Side-chain changes in a nanobody against a Microvirus nonstructural protein

The target is a nonstructural protein from Microvirus sp., or possibly one domain of it: MKKLYAIIDTASTLIIGGVHVFAHDAAAIRFFGDLVGDPQTMMGRHPNDHNLLALASLDEETGELLTDGCPSVVVTGAALKASQQQAQEQAERSNG

The starting binder is a nanobody of 112 residues: EVQLVESGGGLVQAGGSLRLSCVASGILVRNHDMAWYRQPPGNERDWVATIMDFITAYADSVKGRFTVSRDNAKNTLYLQMNSLEPEDTATYYCWDEDSKIWGQGTLVTVSS

This is the structural model for those sequences.
């Protein structure tokens, strides 16, 4: 069983960069976190404008897409960026 | 070489709590994305929780009941398991996402 994810523009609710398949939420968050943490990406420069959604589950044996009604927010770009900044500040204090 | 050694498993009654530990060597747990998986008897290994520097994530079946954390000074990863159910019975494994190394596992049995 895998899950389908997308990154959306928070104002338009349009999907940006297509649909991604990951085994679970942590893998998707790792992917999204690399983008949010990279200042050369749109997500890194504008984290408040992007959210990570879980869209559906994929049964790999049957090919069936399974939903419980609507996409859910896994994490917002704003919250993820804030957490990354807090973790970075903590690390700098520990290394100092 | 990287080694992960789990401990803290055992028999517990439904509704009870248990804390698992994973002592790491060869890596610093602070620098790695670390996870817990579990393998119920006769089943595949399922993801439980992951801890990164900036966020934790949980499987839906354990959200609100389990908490992953780490103690960087002891180089140890923890899994606090509350409100345990018989369906939580499994061998629990520590996993390092970056080095792709598993621990040996610790058995948790939840009785009714």

Residues are numbered sequentially along each chain, not by an antibody scheme. The site on the target is mostly helical, with Ala26, Ile29 and Arg30 in one stretch and Leu80, Ser83 and Gln84 in another. His24 lies in a loop and Val75 in a strand. The nanobody meets this surface with its CDR2 loop, an aspartate from each of CDR1 and CDR3, and the framework residues Tyr37 and Trp47.

All structures and binding effects described here come from computation, not from measurement. Each candidate is made from the running best and compared with it.

1. The first candidate, T50Y/F54L/I55L, alters CDR2. Thr50 rests against the target's Ala26, Phe54 against its Leu80, Ser83 and Gln84, and Ile55 against its Val75 and Leu80. The result is a predicted loss. Tyr50 and Leu55 both reach the target's Ile29 and Leu54 meets its Gln86, but the binder's Met52 leaves Ile29 and its Ala57 leaves Ala26. The new side chains may displace their neighbours, though no single change can be blamed.

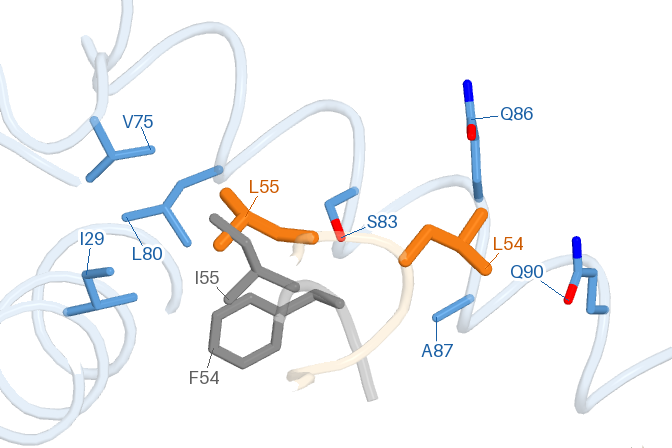
F54L and I55L, with old side chains in gray, new ones in orange and target residues, including Ile29, Leu80 and Ser83, in blue. Here and below, any dashes link polar atoms that lie close in one sampled model; only those that persist from model to model count as bonds in the text.

2. D98R reverses the charge of a CDR3 residue that forms a salt bridge with the target's Arg30. Predicted binding is essentially unchanged, and Asp98 stays. Arg98 finds no lasting partner, so this bridge seems dispensable, perhaps because the binder's Asp33 also pairs with that arginine.

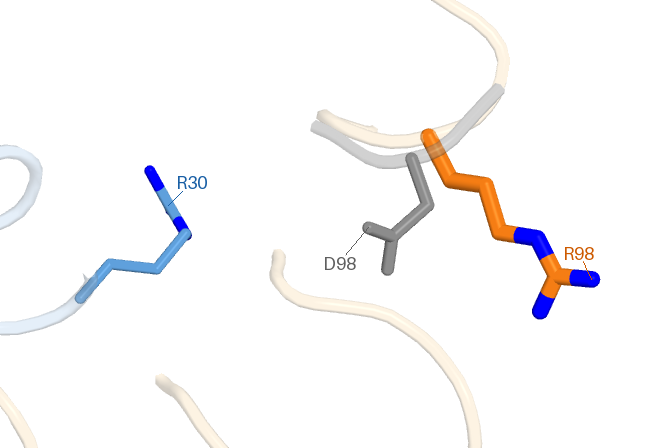
D98R beside the target's Arg30.

3. M52W puts a large ring in place of a CDR2 methionine lying against the target's Ile29 and Arg30. A predicted loss follows. Trp52 touches the same residues, but the binder's Phe54 shifts from the target's Leu80, Ser83 and Gln84 toward Gln86. Flexible methionine probably fits here with less disturbance to the loop.

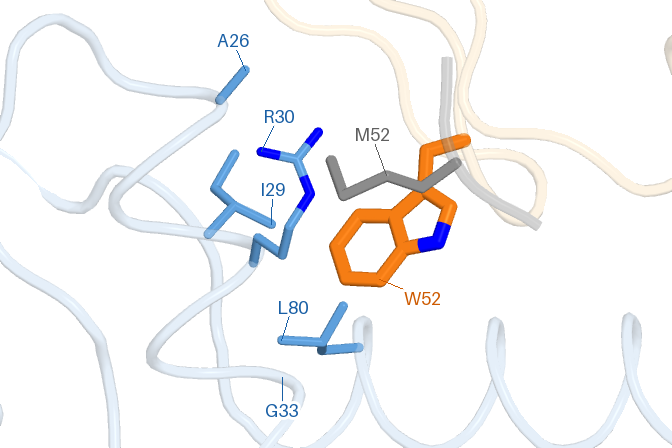
M52W with the target's Ala26, Ile29, Arg30 and Leu80.

4. F54L, now alone, replaces the ring that touches the target's Leu80, Ser83 and Gln84, at a position whose backbone hydrogen-bonds to Ser83. This brings a predicted gain and becomes the running best. Leu54 keeps the hydrogen bond and lies against Ser83 and Gln86. The binder's Asp53, Ile55 and Glu97 add contacts with the target's Ala87, Ser83 and Arg30, respectively. The smaller side chain may let the loop settle more closely along the helix.

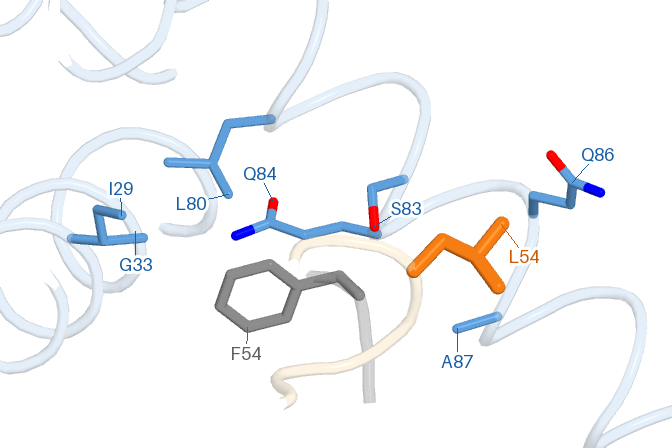
F54L with the target's Leu80, Ser83, Gln84 and Gln86.

5. D33E/A57P/D98Y changes both aspartates that pair with the target's Arg30, along with a CDR2 alanine touching its Ala26. The predicted loss is large. Glu33 keeps a salt bridge and Pro57 adds the target's Ile29, but Tyr98 has no stable contact, and the binder's Asp53 and Ile55 lose the contacts they just gained. Proline might distort CDR2, but its effect cannot be separated from the others.

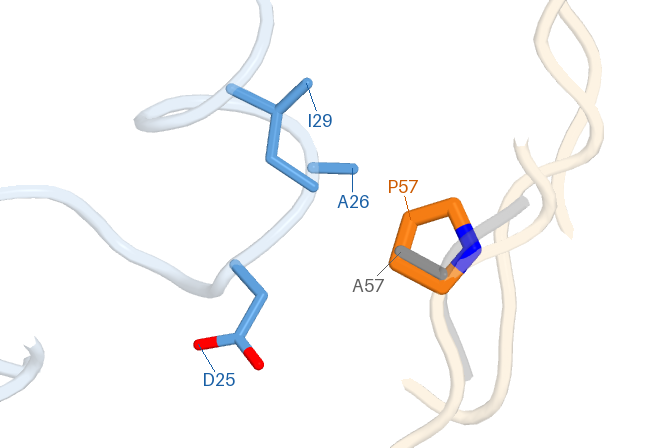
A57P with the target's Asp25, Ala26 and Ile29.

6. D53P replaces a CDR2 aspartate that touches the target's Ala87. It gives a predicted loss. Pro53 meets Gln86 as well as Ala87, and CDR1 reaches the target's Gln90. However, the binder's Thr50 and Met52 leave the target's Ala26, and Asp33 fits less closely against its Arg30. A more rigid loop may tilt the binder away from this patch.

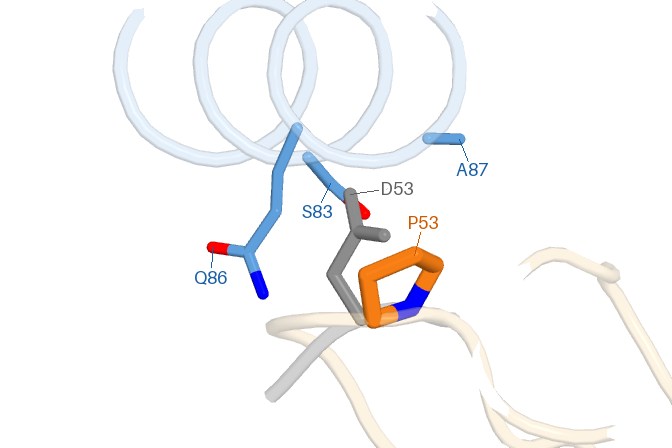
D53P near the target's Ser83, Gln86 and Ala87, with the old binder superimposed on the new pose.

7. D33G/L54W/E97N replaces two acidic residues touching the target's Arg30 and the leucine against its Ser83 and Gln86. The predicted loss is severe, and the binder can no longer be placed reliably. Either the missing charges or the bulk of tryptophan could be responsible.

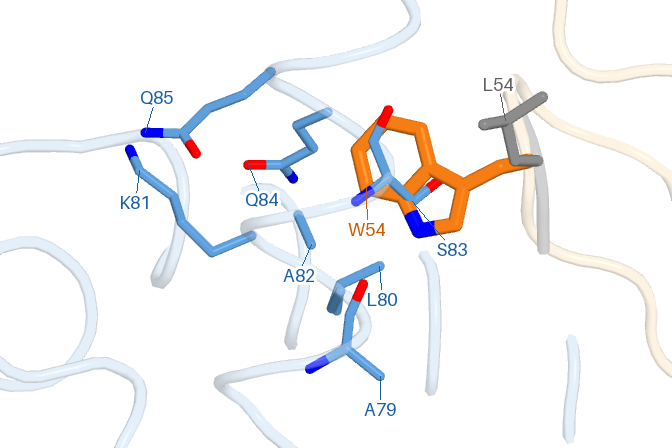
L54W near the target's Leu80, Ser83 and Gln84, with the variant superimposed on the earlier design's pose.

8. R30K/L54P/A57I changes the binder's own Arg30, a CDR1 residue that grazes the target's Gln90, Ala91 and Ser94. It also replaces Leu54, next to the target's Ser83, and Ala57, next to its Ala26. Here the predicted loss is large, with no dependable binding geometry. Proline lacks a backbone NH and might disrupt the hydrogen bond to Ser83, although the other changes may contribute.

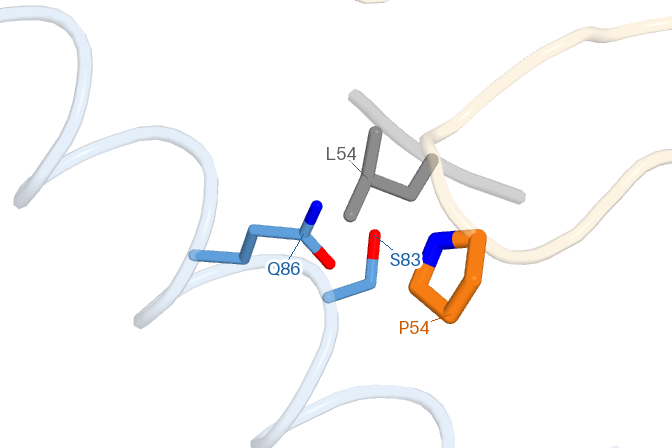
L54P with the target's Ser83 and Gln86.

9. T50Q/L54N/A57I enlarges two small residues touching the target's Ala26 and puts a polar group in place of the leucine against its Ser83 and Gln86. A large predicted loss results, and the binder docks differently. Gln50 now meets the target's Met42, Ile57 brushes its Gln40, and Asn54 has no persistent partner. Together, the changes seem to spoil the original fit of CDR2.

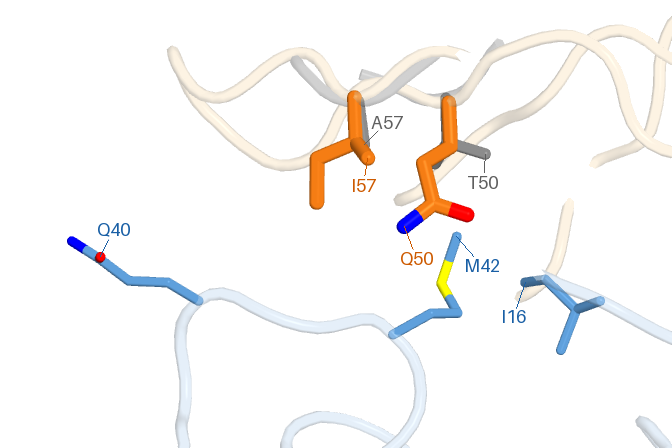
T50Q and A57I near the target's Ile16, Gln40 and Met42, with the old binder superimposed on the new pose.

10. D33G alone removes the CDR1 side chain that lies against the target's Arg30 and forms a salt bridge with it. The predicted loss is large, and no reliable pose remains. Unlike position 98, position 33 appears to anchor the interface, though glycine may also loosen the backbone. This change would be enough to account for candidate 7.

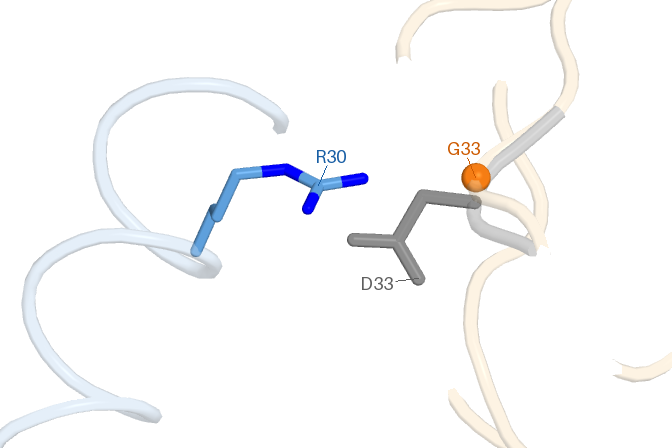
D33G beside the target's Arg30.

11. I55N/A57Y/D98E replaces the isoleucine against the target's Ile29, Val75 and Ser83, the alanine against its Ala26, and an aspartate paired with its Arg30. The candidate suffers a large predicted loss, leaving its placement uncertain. Asparagine is a poor chemical match for a largely hydrophobic patch, and tyrosine may crowd Ala26, but neither is tested alone.

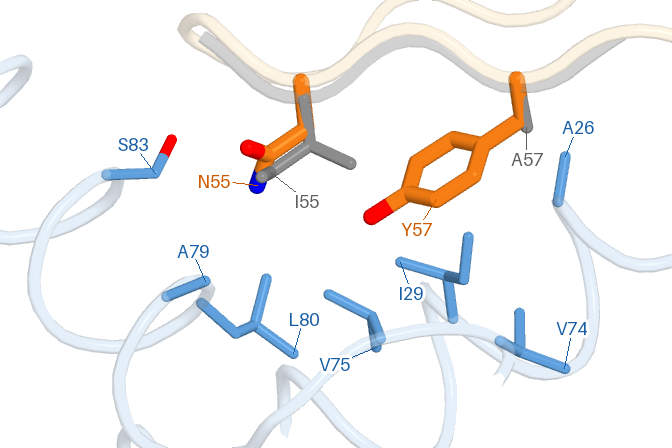
I55N and A57Y near the target's Ala26, Ile29 and Val75, with the variant superimposed on the earlier design's pose.

12. E97D shortens a CDR3 glutamate that rests against the target's Arg30. Removing this one methylene causes a large predicted loss, even though Asp97 forms a salt bridge with the arginine. Glutamate's longer reach may matter, but the contacts do not explain so great an effect.

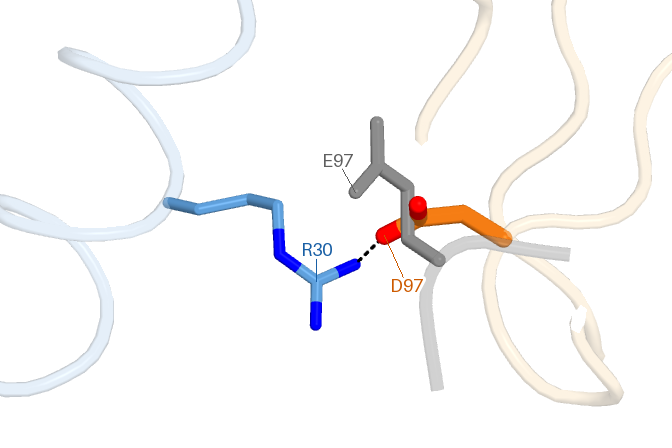
E97D beside the target's Arg30.

13. D33G/L54G/D98R alters both salt bridges to the target's Arg30 and removes the side chain against its Ser83 and Gln86. The outcome is a large predicted loss without a credible pose. Since D33G does this by itself, little can be learned about the other two changes.

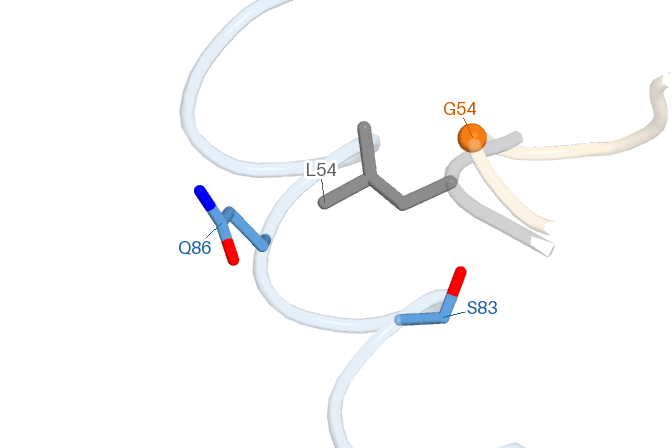
L54G near the target's Ser83 and Gln86, with the variant superimposed on the earlier design's pose.

14. I55M exchanges the branched CDR2 side chain against the target's Ile29, Val75 and Ser83 for an unbranched one. This produces a large predicted loss. Met55 touches Val75, Leu80 and Ser83 but misses Ile29. The binder's Leu54 also fits less closely against Ser83, and its Glu97 leaves the target's Arg30. Hydrophobicity alone seems insufficient here, and the shape of isoleucine probably matters.

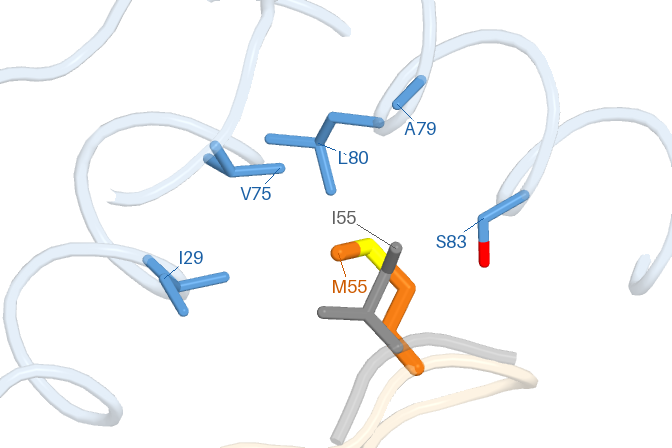
I55M with the target's Ile29, Val75, Leu80 and Ser83.

15. N31D/D33E/D53N changes a CDR1 asparagine with no regular target contact, the aspartate paired with the target's Arg30, and the aspartate touching its Ala87. With a predicted gain, it becomes the running best. Asp31 still has no partner and Glu33 keeps the salt bridge, while Asn53 hydrogen-bonds to the target's Ser83, including its backbone, and to Gln86. The binder's Glu97 takes over from Asp98 in pairing with Arg30. Ala57 leaves the target's Ala26, and the framework's Asp60 and Lys63 form salt bridges with the target's Lys3 and Asp25, respectively. An amide can donate hydrogen bonds that a carboxylate cannot, which may help at position 53, but the gain belongs to the three changes together.

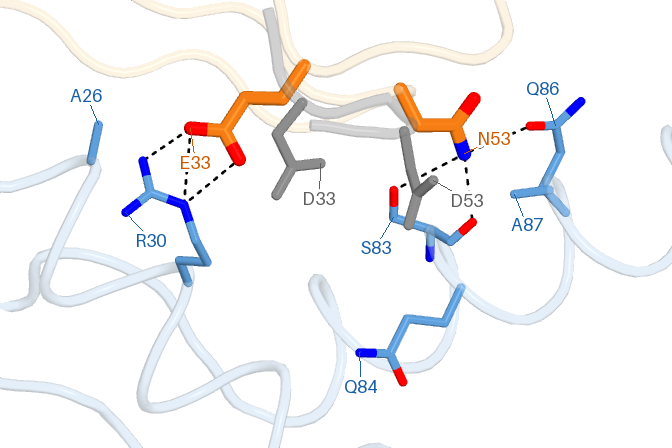
D53N and D33E with the target's Arg30, Ser83, Gln86 and Ala87.

16. N53F substitutes a ring for the amide that hydrogen-bonds to the target's Ser83 and Gln86. The change leads to a predicted loss. Phe53 touches only the target's Ala87, and a new backbone hydrogen bond from the binder's Met52 to Ser83 apparently does not compensate. This supports a role for the hydrogen bonds of Asn53.

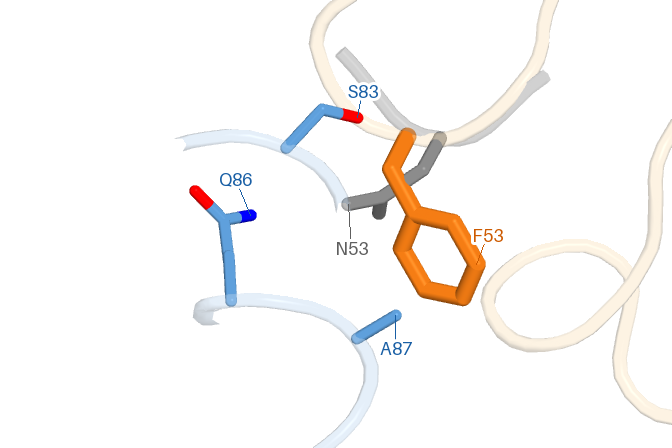
N53F with the target's Ser83, Gln86 and Ala87.

17. N53R/I55V/E97D replaces that same asparagine, trims the isoleucine now touching the target's Ile29, Val75, Ala79, Leu80 and Ser83, and shortens the glutamate paired with its Arg30. There is a large predicted loss, and no trustworthy complex emerges. E97D is costly alone in candidate 12, so the parts played by Arg53 and Val55 remain unclear.

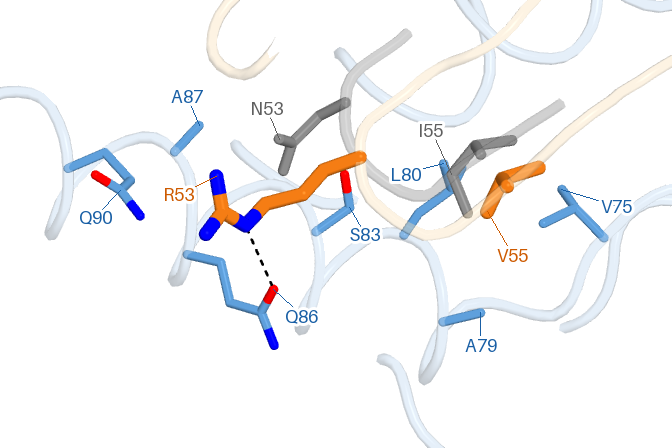
I55V and N53R near the target's Val75, Leu80, Ser83 and Gln86.

The best design overall is candidate 15, which carries N31D/D33E/D53N/F54L. Its modelled interface is confident and shows a large predicted gain over the start.

Its sequence is: EVQLVESGGGLVQAGGSLRLSCVASGILVRDHEMAWYRQPPGNERDWVATIMNLITAYADSVKGRFTVSRDNAKNTLYLQMNSLEPEDTATYYCWDEDSKIWGQGTLVTVSS

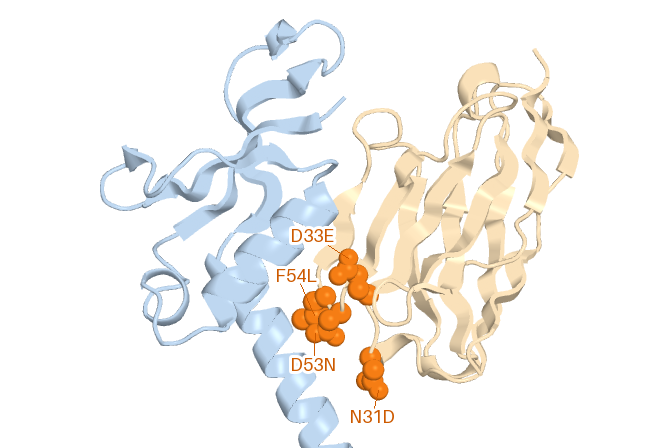
The final complex, with the target in pale blue, the binder in pale orange and side chains that differ from the start as orange spheres.

The predictions favor a binder that meets the target's Arg30 with acidic side chains, aspartate or glutamate at position 33 and glutamate at 97. The charge at 98 appears to matter much less. Along the target's helix at Ser83 and Gln86, they favor a hydrogen-bonding asparagine at 53 and leucine over phenylalanine at 54, with the backbone bond to Ser83 intact. The hydrophobic patch formed by the target's Ala26, Ile29, Val75, Ala79 and Leu80 is best served by flexible Met52 and branched Ile55, with small Thr50 beside Ala26. From the framework, Trp47 covers the target's His24, Asp25 and Ala26, while Asp60 and Lys63 add salt bridges, though none of these is tested directly.

The predictions argue against glycine at 33, tryptophan at 52, proline or phenylalanine at 53, methionine at 55 and aspartate at 97. Larger residues at 50 and 57 also fare poorly, but they appear only alongside other changes.